# Mutations in a minibinder against a DUF424 protein

The binder covered a surface of strands, flanking loops and a short helix on a DUF424-containing protein from a mine drainage metagenome. All structures and effects described here are computed predictions, untested by experiment.

Target sequence: MAPDPVEPDLGYVMRVHRVRAEFLVAACDAELLGRDLPVGTAGRTVKVTPEFYGERRVTRDELLWALQRATIANLLGARTLRLAQEGGFVDPTDAGDLGGVPHAEIFAMLG

Starting 69-residue binder: MFRVFDHKNLEKYYDLSKEELVEKAREIVKEEGGSREAVKQAYMILELAGVPPKEMEEIIEKALEEIEQ

Computed backbone of the complex, before any changes:
Amino acid sequence: MAPDPVEPDLGYVMRVHRVRAEFLVAACDAELLGRDLPVGTAGRTVKVTPEFYGERRVTRDELLWALQRATIANLLGARTLRLAQEGGFVDPTDAGDLGGVPHAEIFAMLG
Amino acid sequence: MFRVFDHKNLEKYYDLSKEELVEKAREIVKEEGGSREAVKQAYMILELAGVPPKEMEEIIEKALEEIEQ
Repeated sequence: MAPDPVEPDLGYVMRVHRVRAEFLVAACDAELLGRDLPVGTAGRTVKVTPEFYGERRVTRDELLWALQRATIANLLGARTLRLAQEGGFVDPTDAGDLGGVPHAEIFAMLG
Repeated sequence: MFRVFDHKNLEKYYDLSKEELVEKAREIVKEEGGSREAVKQAYMILELAGVPPKEMEEIIEKALEEIEQ
């Protein structure tokens, strides 16, 4: 008999930032915290920090709820992007990468 | 409707120093009169620069205040 794994998925971290009228949701796969992602050609790295992406684990439903309210979303990691794609926030063909890690930034166009 | 930011636009910034990125973000805000789109683009550039979120807010607010002068 297969396991019944409808557990809350706590593999994400998330933090909300407010700048003027913007409601920015920053989220990533939790295992990415602390990594230095190489970008460009001059040895520059971008660090995945809890100050930006959060450190408290959140469920998939909590993340989707936040994305419904976001005016900007910064999403990092394969698992996070898959969730956003399943929720209709990101077109599967539009994601890029940041240092080899799937990455997208999205804007609410109307609202 | 959601728009995904084109990563090729970010690639042109990857080799700039932190100081150059901060100045570019400020320029975008001021040149576009503090439009919502400009603020969103500035925030993305400051993220690339590794600027802490509290400082991002300060930088953007200062640029907006300079427009009003």

Each variant was built on and compared with the reference, the best design up to that point. Mutations always refer to the binder.

## V4R, Y14Q and K40S

The sequence containing V4R, Y14Q and K40S was predicted to bind more tightly and became the reference. The pose shifted. Gln14 traded packing on target Val39 and Leu98 for hydrogen bonds to the target's Thr41 and Ala42 backbone, Ser40 hydrogen-bonded to target Glu105, and Arg4 lost contact with target Ile106.

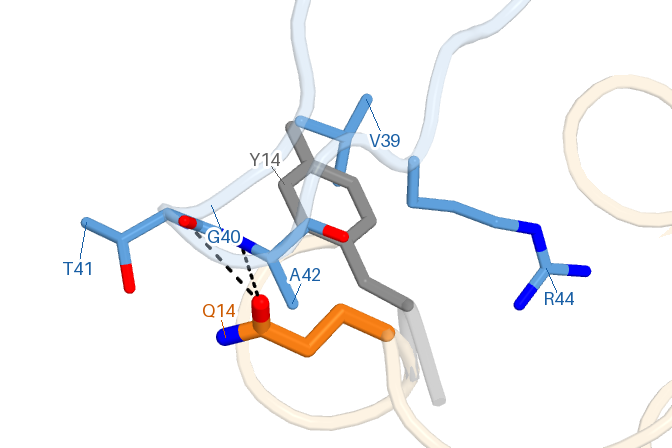
Y14Q near target Val39, Thr41 and Ala42, with the old side chain gray, the new one orange and target residues blue. These views use one predicted model apiece and draw its polar contacts as dashes; only those that persist from model to model count as bonds in the text.

## S40K

S40K appeared to impair predicted binding severely. Without the serine, which had contacted target Glu105 and Phe107, no reliable pose emerged. This arrangement may have left too little room for lysine.

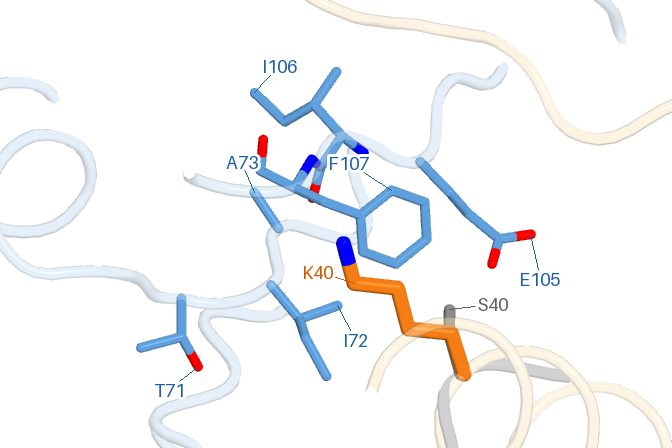
S40K overlaid on the earlier pose, near target Ile72, Glu105 and Phe107.

## L48N and L64Q

With L48N and L64Q in place, predicted binding was weaker. Asn48 added a hydrogen bond to target Arg44 but lost leucine's packing on target Val39 and Val46, perhaps a poor exchange at a nonpolar patch. Gln64 still lay against target Arg20.

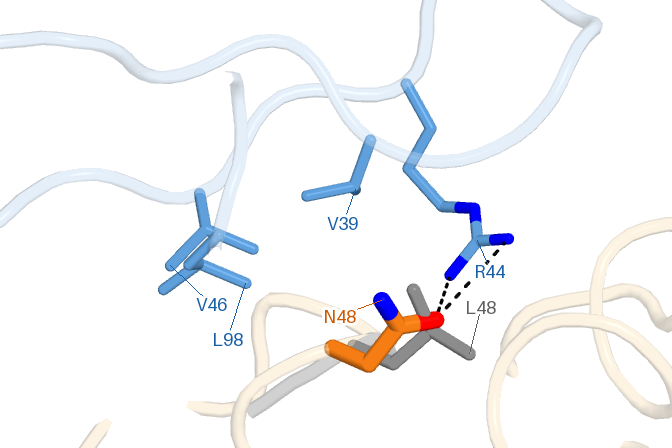
L48N near target Val39, Arg44 and Val46.

## L10M, L21Q, P53V and E57W

The L10M/L21Q/P53V/E57W variant was expected to roughly match the reference's affinity and was not retained. Trp57 gained contacts with target His17, Val19, Leu24 and Phe52, while the other mutated positions changed little. Binder Gln14 lost hydrogen bonds, possibly offsetting the gain.

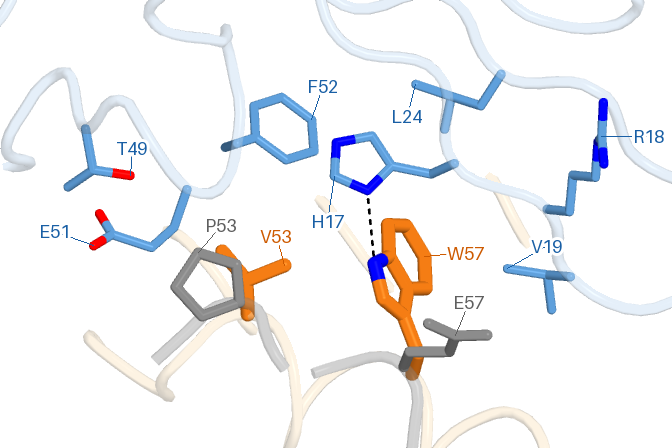
E57W and P53V near target His17, Val19, Leu24 and Phe52.

## F5Y and D6N

The sequence containing F5Y and D6N bound more tightly in the prediction and became the reference. Contacts offered little explanation, as both new residues only grazed the target. Removing a negative charge near target Glu105 may have helped.

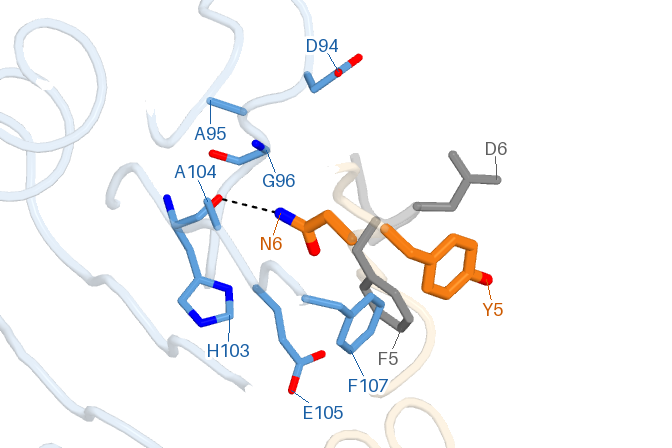
F5Y and D6N near target Glu105 and Phe107.

## N6F, V39I, E47R and L48T

Together, N6F, V39I, E47R and L48T appeared to impair predicted binding. Phe6 paired with the target's Glu105 backbone, Ile39 reached target Glu22, and Arg47 hydrogen-bonded to target Tyr53 and Asn74. Thr48, however, lost leucine's packing on target Val39, a possible cost shared with Asn48.

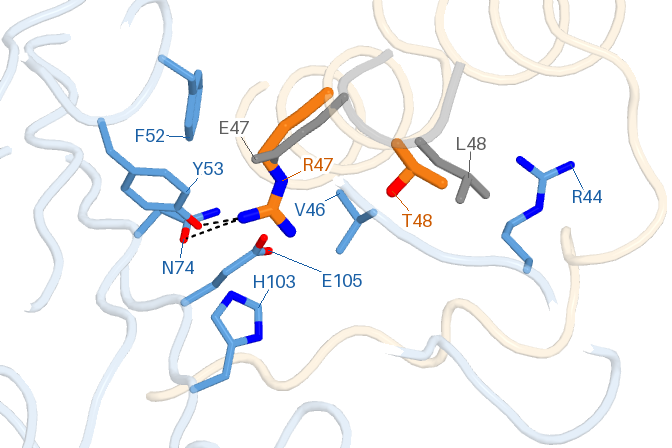
E47R and L48T near target Arg44, Val46, Tyr53 and Asn74.

## R3Y, R4Y, R36L and E65D

With R3Y, R4Y, R36L and E65D in place, predicted binding was far weaker. No credible pose remained. Of the replaced residues, only Arg36 had been closely engaged, through packing, a salt bridge to target Glu22 and a hydrogen bond to the target's Ala108 backbone. Leucine can make neither polar interaction, making it the likeliest cause.

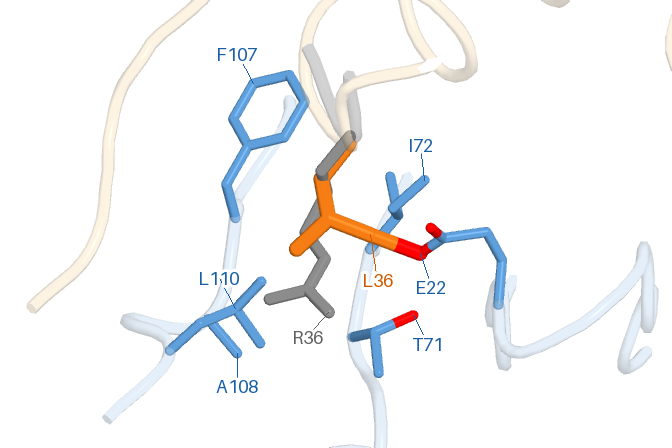
R36L near target Glu22, Phe107 and Ala108.

## Q14Y and S40K

The Q14Y/S40K variant was expected to lose much of its affinity. Tyr14 regained packing on target Val39 and Leu98 at the expense of glutamine's hydrogen bonds, and Lys40 lacked serine's bond to target Glu105. Binder Arg36 also lost packing, suggesting that lysine disturbed its neighborhood.

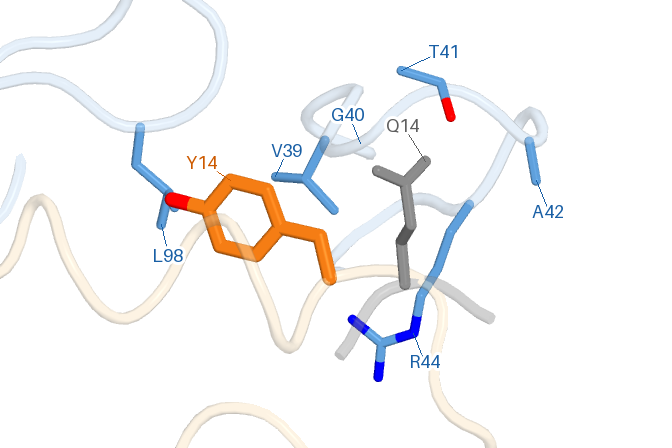
Q14Y near target Val39, Thr41, Ala42 and Leu98.

## H7Y

The sequence containing H7Y was modelled as binding more tightly and became the reference. His7 had made no persistent contact, whereas the larger tyrosine rested on target Leu98, plausibly burying nonpolar surface. Binder Glu47 also gained a hydrogen bond to target Asn74.

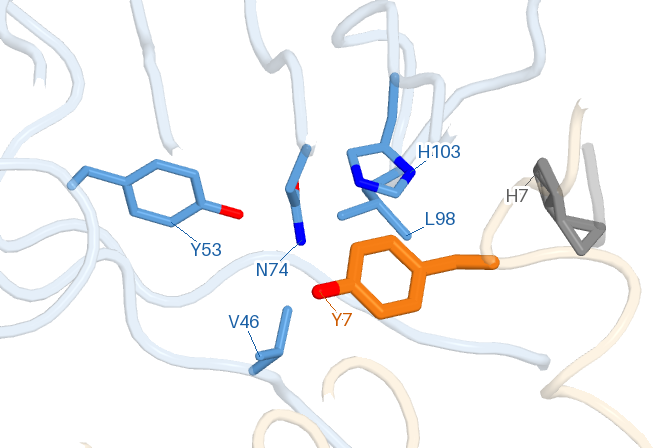
H7Y near target Tyr53, Leu98 and His103.

## N6G and E11S

N6G and E11S appeared to leave predicted binding essentially unchanged and were dropped. The pose moved, pairing the binder's Gly6 and Arg4 backbones with target Phe107 and Met109, respectively. Ser11 lost glutamate's contact with target Gly40, and gains and losses seemingly balanced.

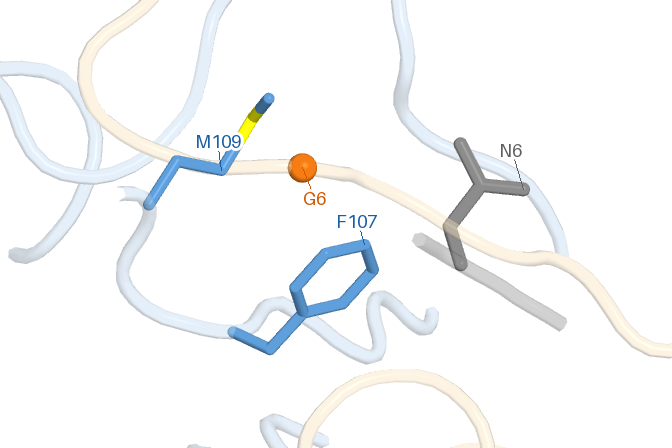
N6G near target Phe107 and Met109.

## M1R, L16F, L48E and P53I

With M1R, L16F, L48E and P53I in place, predicted binding was weaker. Arg1 and Phe16 kept their backbone hydrogen bonds, but Ile53 lost contact with target Phe52. Glu48 formed a salt bridge to target Arg44 while leaving target Val39, again suggesting that polar contacts poorly replaced leucine's packing.

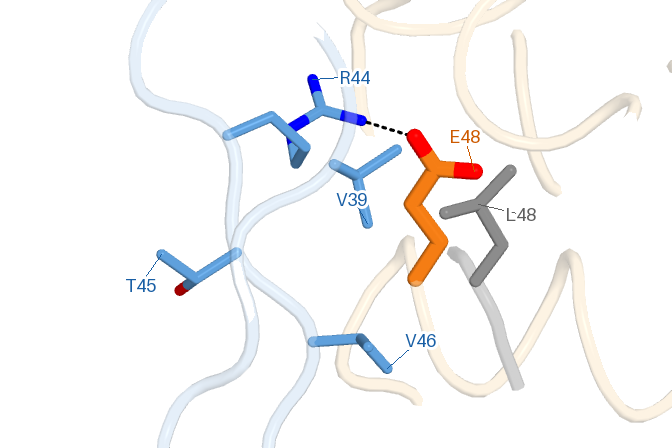
L48E near target Val39, Arg44 and Val46.

## Y5W, M44Q, E57N and E68A

The Y5W/M44Q/E57N/E68A variant was expected to lose affinity. Trp5 lost tyrosine's backbone pairing with target Glu105 and packing on target Phe107, while Ala68 gave up a salt bridge to target Arg20. Either loss could have mattered; Gln44 and Asn57 kept their partners.

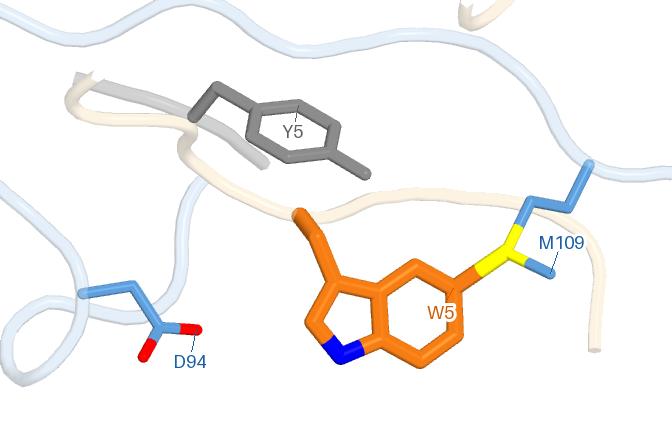
Y5W near target Asp94 and Met109.

## Y7L, V39T, E47S and M56L

The sequence containing Y7L, V39T, E47S and M56L was predicted to bind far more loosely. It could not be placed reliably. All four replaced residues had packed against the target, including Tyr7 on target Leu98 and both Glu47 and Met56 on target Phe52. Shorter or more polar replacements may have eroded several contacts at once.

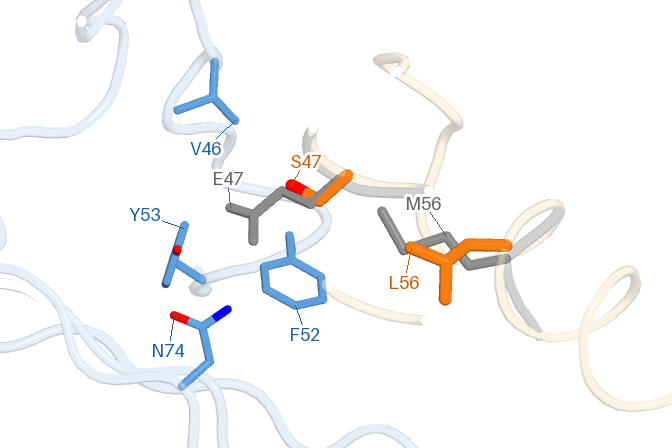
E47S and M56L overlaid on the earlier pose, near target Val46, Phe52 and Tyr53.

## V39I and E47W

V39I and E47W appeared to improve predicted binding, giving a new reference. Ile39 kept valine's partners. Trp47 retained contact with target Val46 and Phe52 and a hydrogen bond to target Tyr53, adding packing on target Tyr53, Leu98 and His103. Its broad ring probably suited this largely nonpolar pocket, although it was not tested alone.

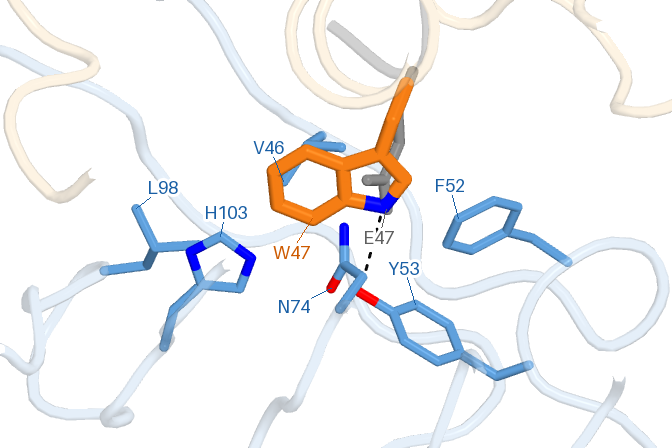
E47W among target Val46, Phe52, Tyr53, Leu98 and His103.

## Y43K and L64F

With Y43K and L64F in place, predicted binding was far weaker. Lys43 still touched target Val19 and Leu24 but lost target His17, while Phe64 stayed against target Arg20. Exchanging an aromatic ring for a charge on nonpolar surface was the more plausible penalty.

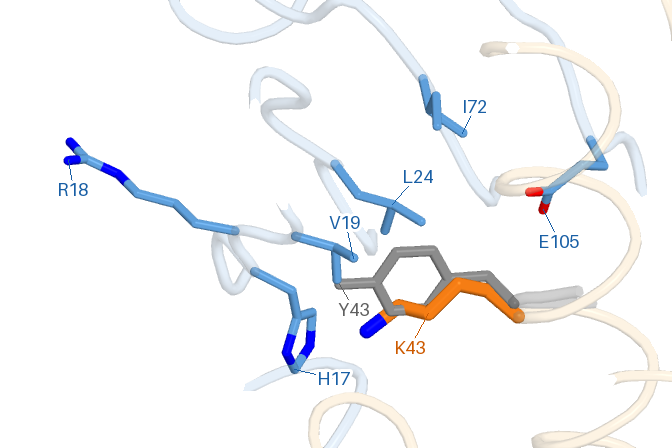
Y43K near target His17, Val19 and Leu24.

## L21Q and R36N

The L21Q/R36N variant was expected to lose affinity sharply. Gln21 gained a hydrogen bond to target Arg44. Asn36 bonded to the target's Thr71 and Ala108 backbone but could not maintain arginine's salt bridge to target Glu22, again pointing to that charge pair.

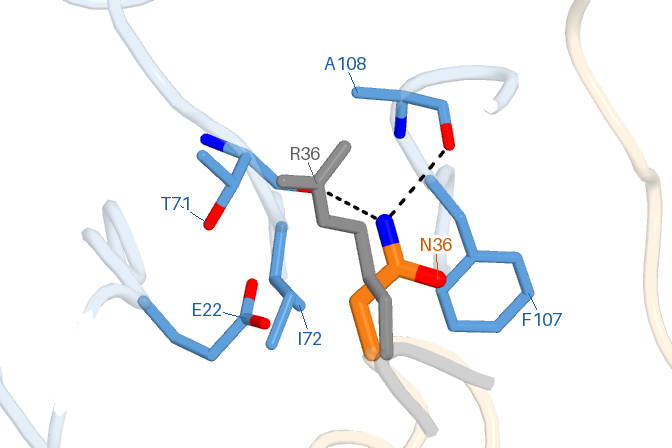
R36N near target Glu22, Thr71 and Ala108.

## K8Y

The sequence containing K8Y was predicted to bind about as tightly as the reference and was not retained. Neither lysine nor tyrosine at this position made lasting contact with the target.

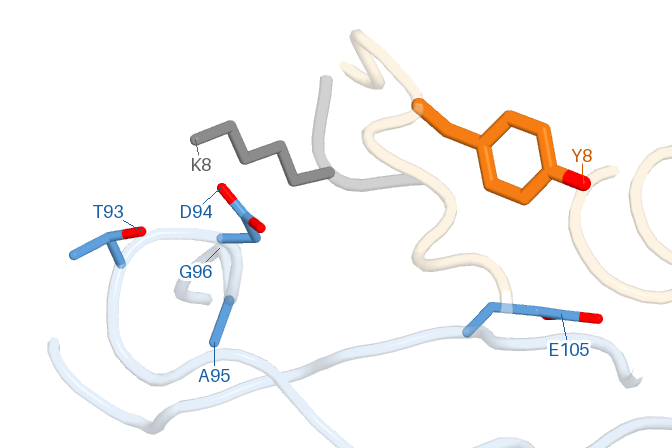
K8Y with target Asp94, Gly96 and Glu105.

## K8Y, Q14Y, S40K and L64E

Combined, K8Y, Q14Y, S40K and L64E appeared to improve predicted binding and were retained. The pose shifted, and the binder's strand paired three residues along from its starting register. Tyr8 now paired with target Glu105 and packed on target Phe107. Tyr14 covered target Val39 and Leu98, Lys40 reached target Glu22, Ile72 and the Ala108 backbone, and Glu64 replaced leucine's packing on target Arg20 with a salt bridge.

K8Y had been neutral alone and Q14Y/S40K strongly unfavorable on an earlier reference, so their effects probably depended on the surrounding sequence and pose.

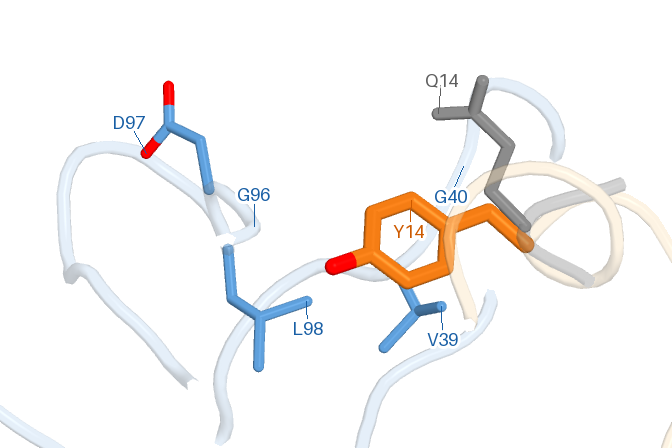
Q14Y near target Val39, Gly40 and Leu98.

## Final design

This last variant was the best overall, with a confidently modelled interface and far stronger predicted binding than the start. It carried V4R, F5Y, D6N, H7Y, K8Y, V39I, E47W and L64E.

Final sequence: MFRRYNYYNLEKYYDLSKEELVEKAREIVKEEGGSREAIKQAYMILWLAGVPPKEMEEIIEKAEEEIEQ

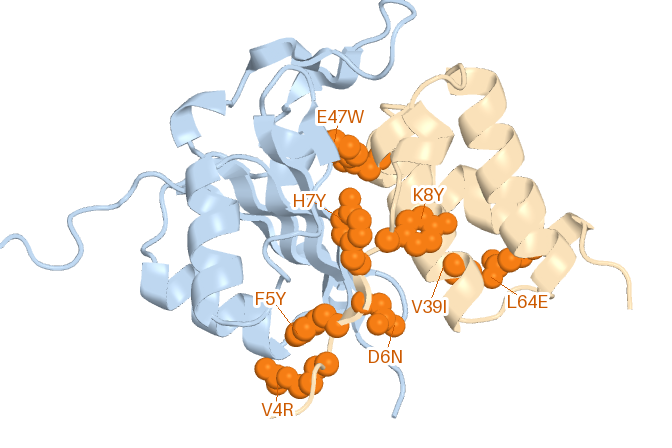
The final complex, with the target pale blue, the binder pale orange and side chains differing from the start as orange spheres.

## What the predictions favor

The predictions favored a binder strand paired with the target's Glu105–Met109 backbone and bearing tyrosines, with Tyr7 the only individually demonstrated gain. On the binder's central helix, they favored Trp47 in the pocket around target Phe52 and Tyr53, an aromatic residue at 43 over target Val19, and Leu48 against target Val39. Favored charge pairs joined binder Arg36 to target Glu22 and binder glutamates to target Arg20.

Replacing Arg36 with a neutral residue, Tyr43 with lysine or Leu48 with a polar residue looked best avoided, although each was tested only alongside other mutations. Binder positions 14 and 40 depended on context: glutamine and serine suited the intermediate designs, whereas tyrosine and lysine suited the final pose.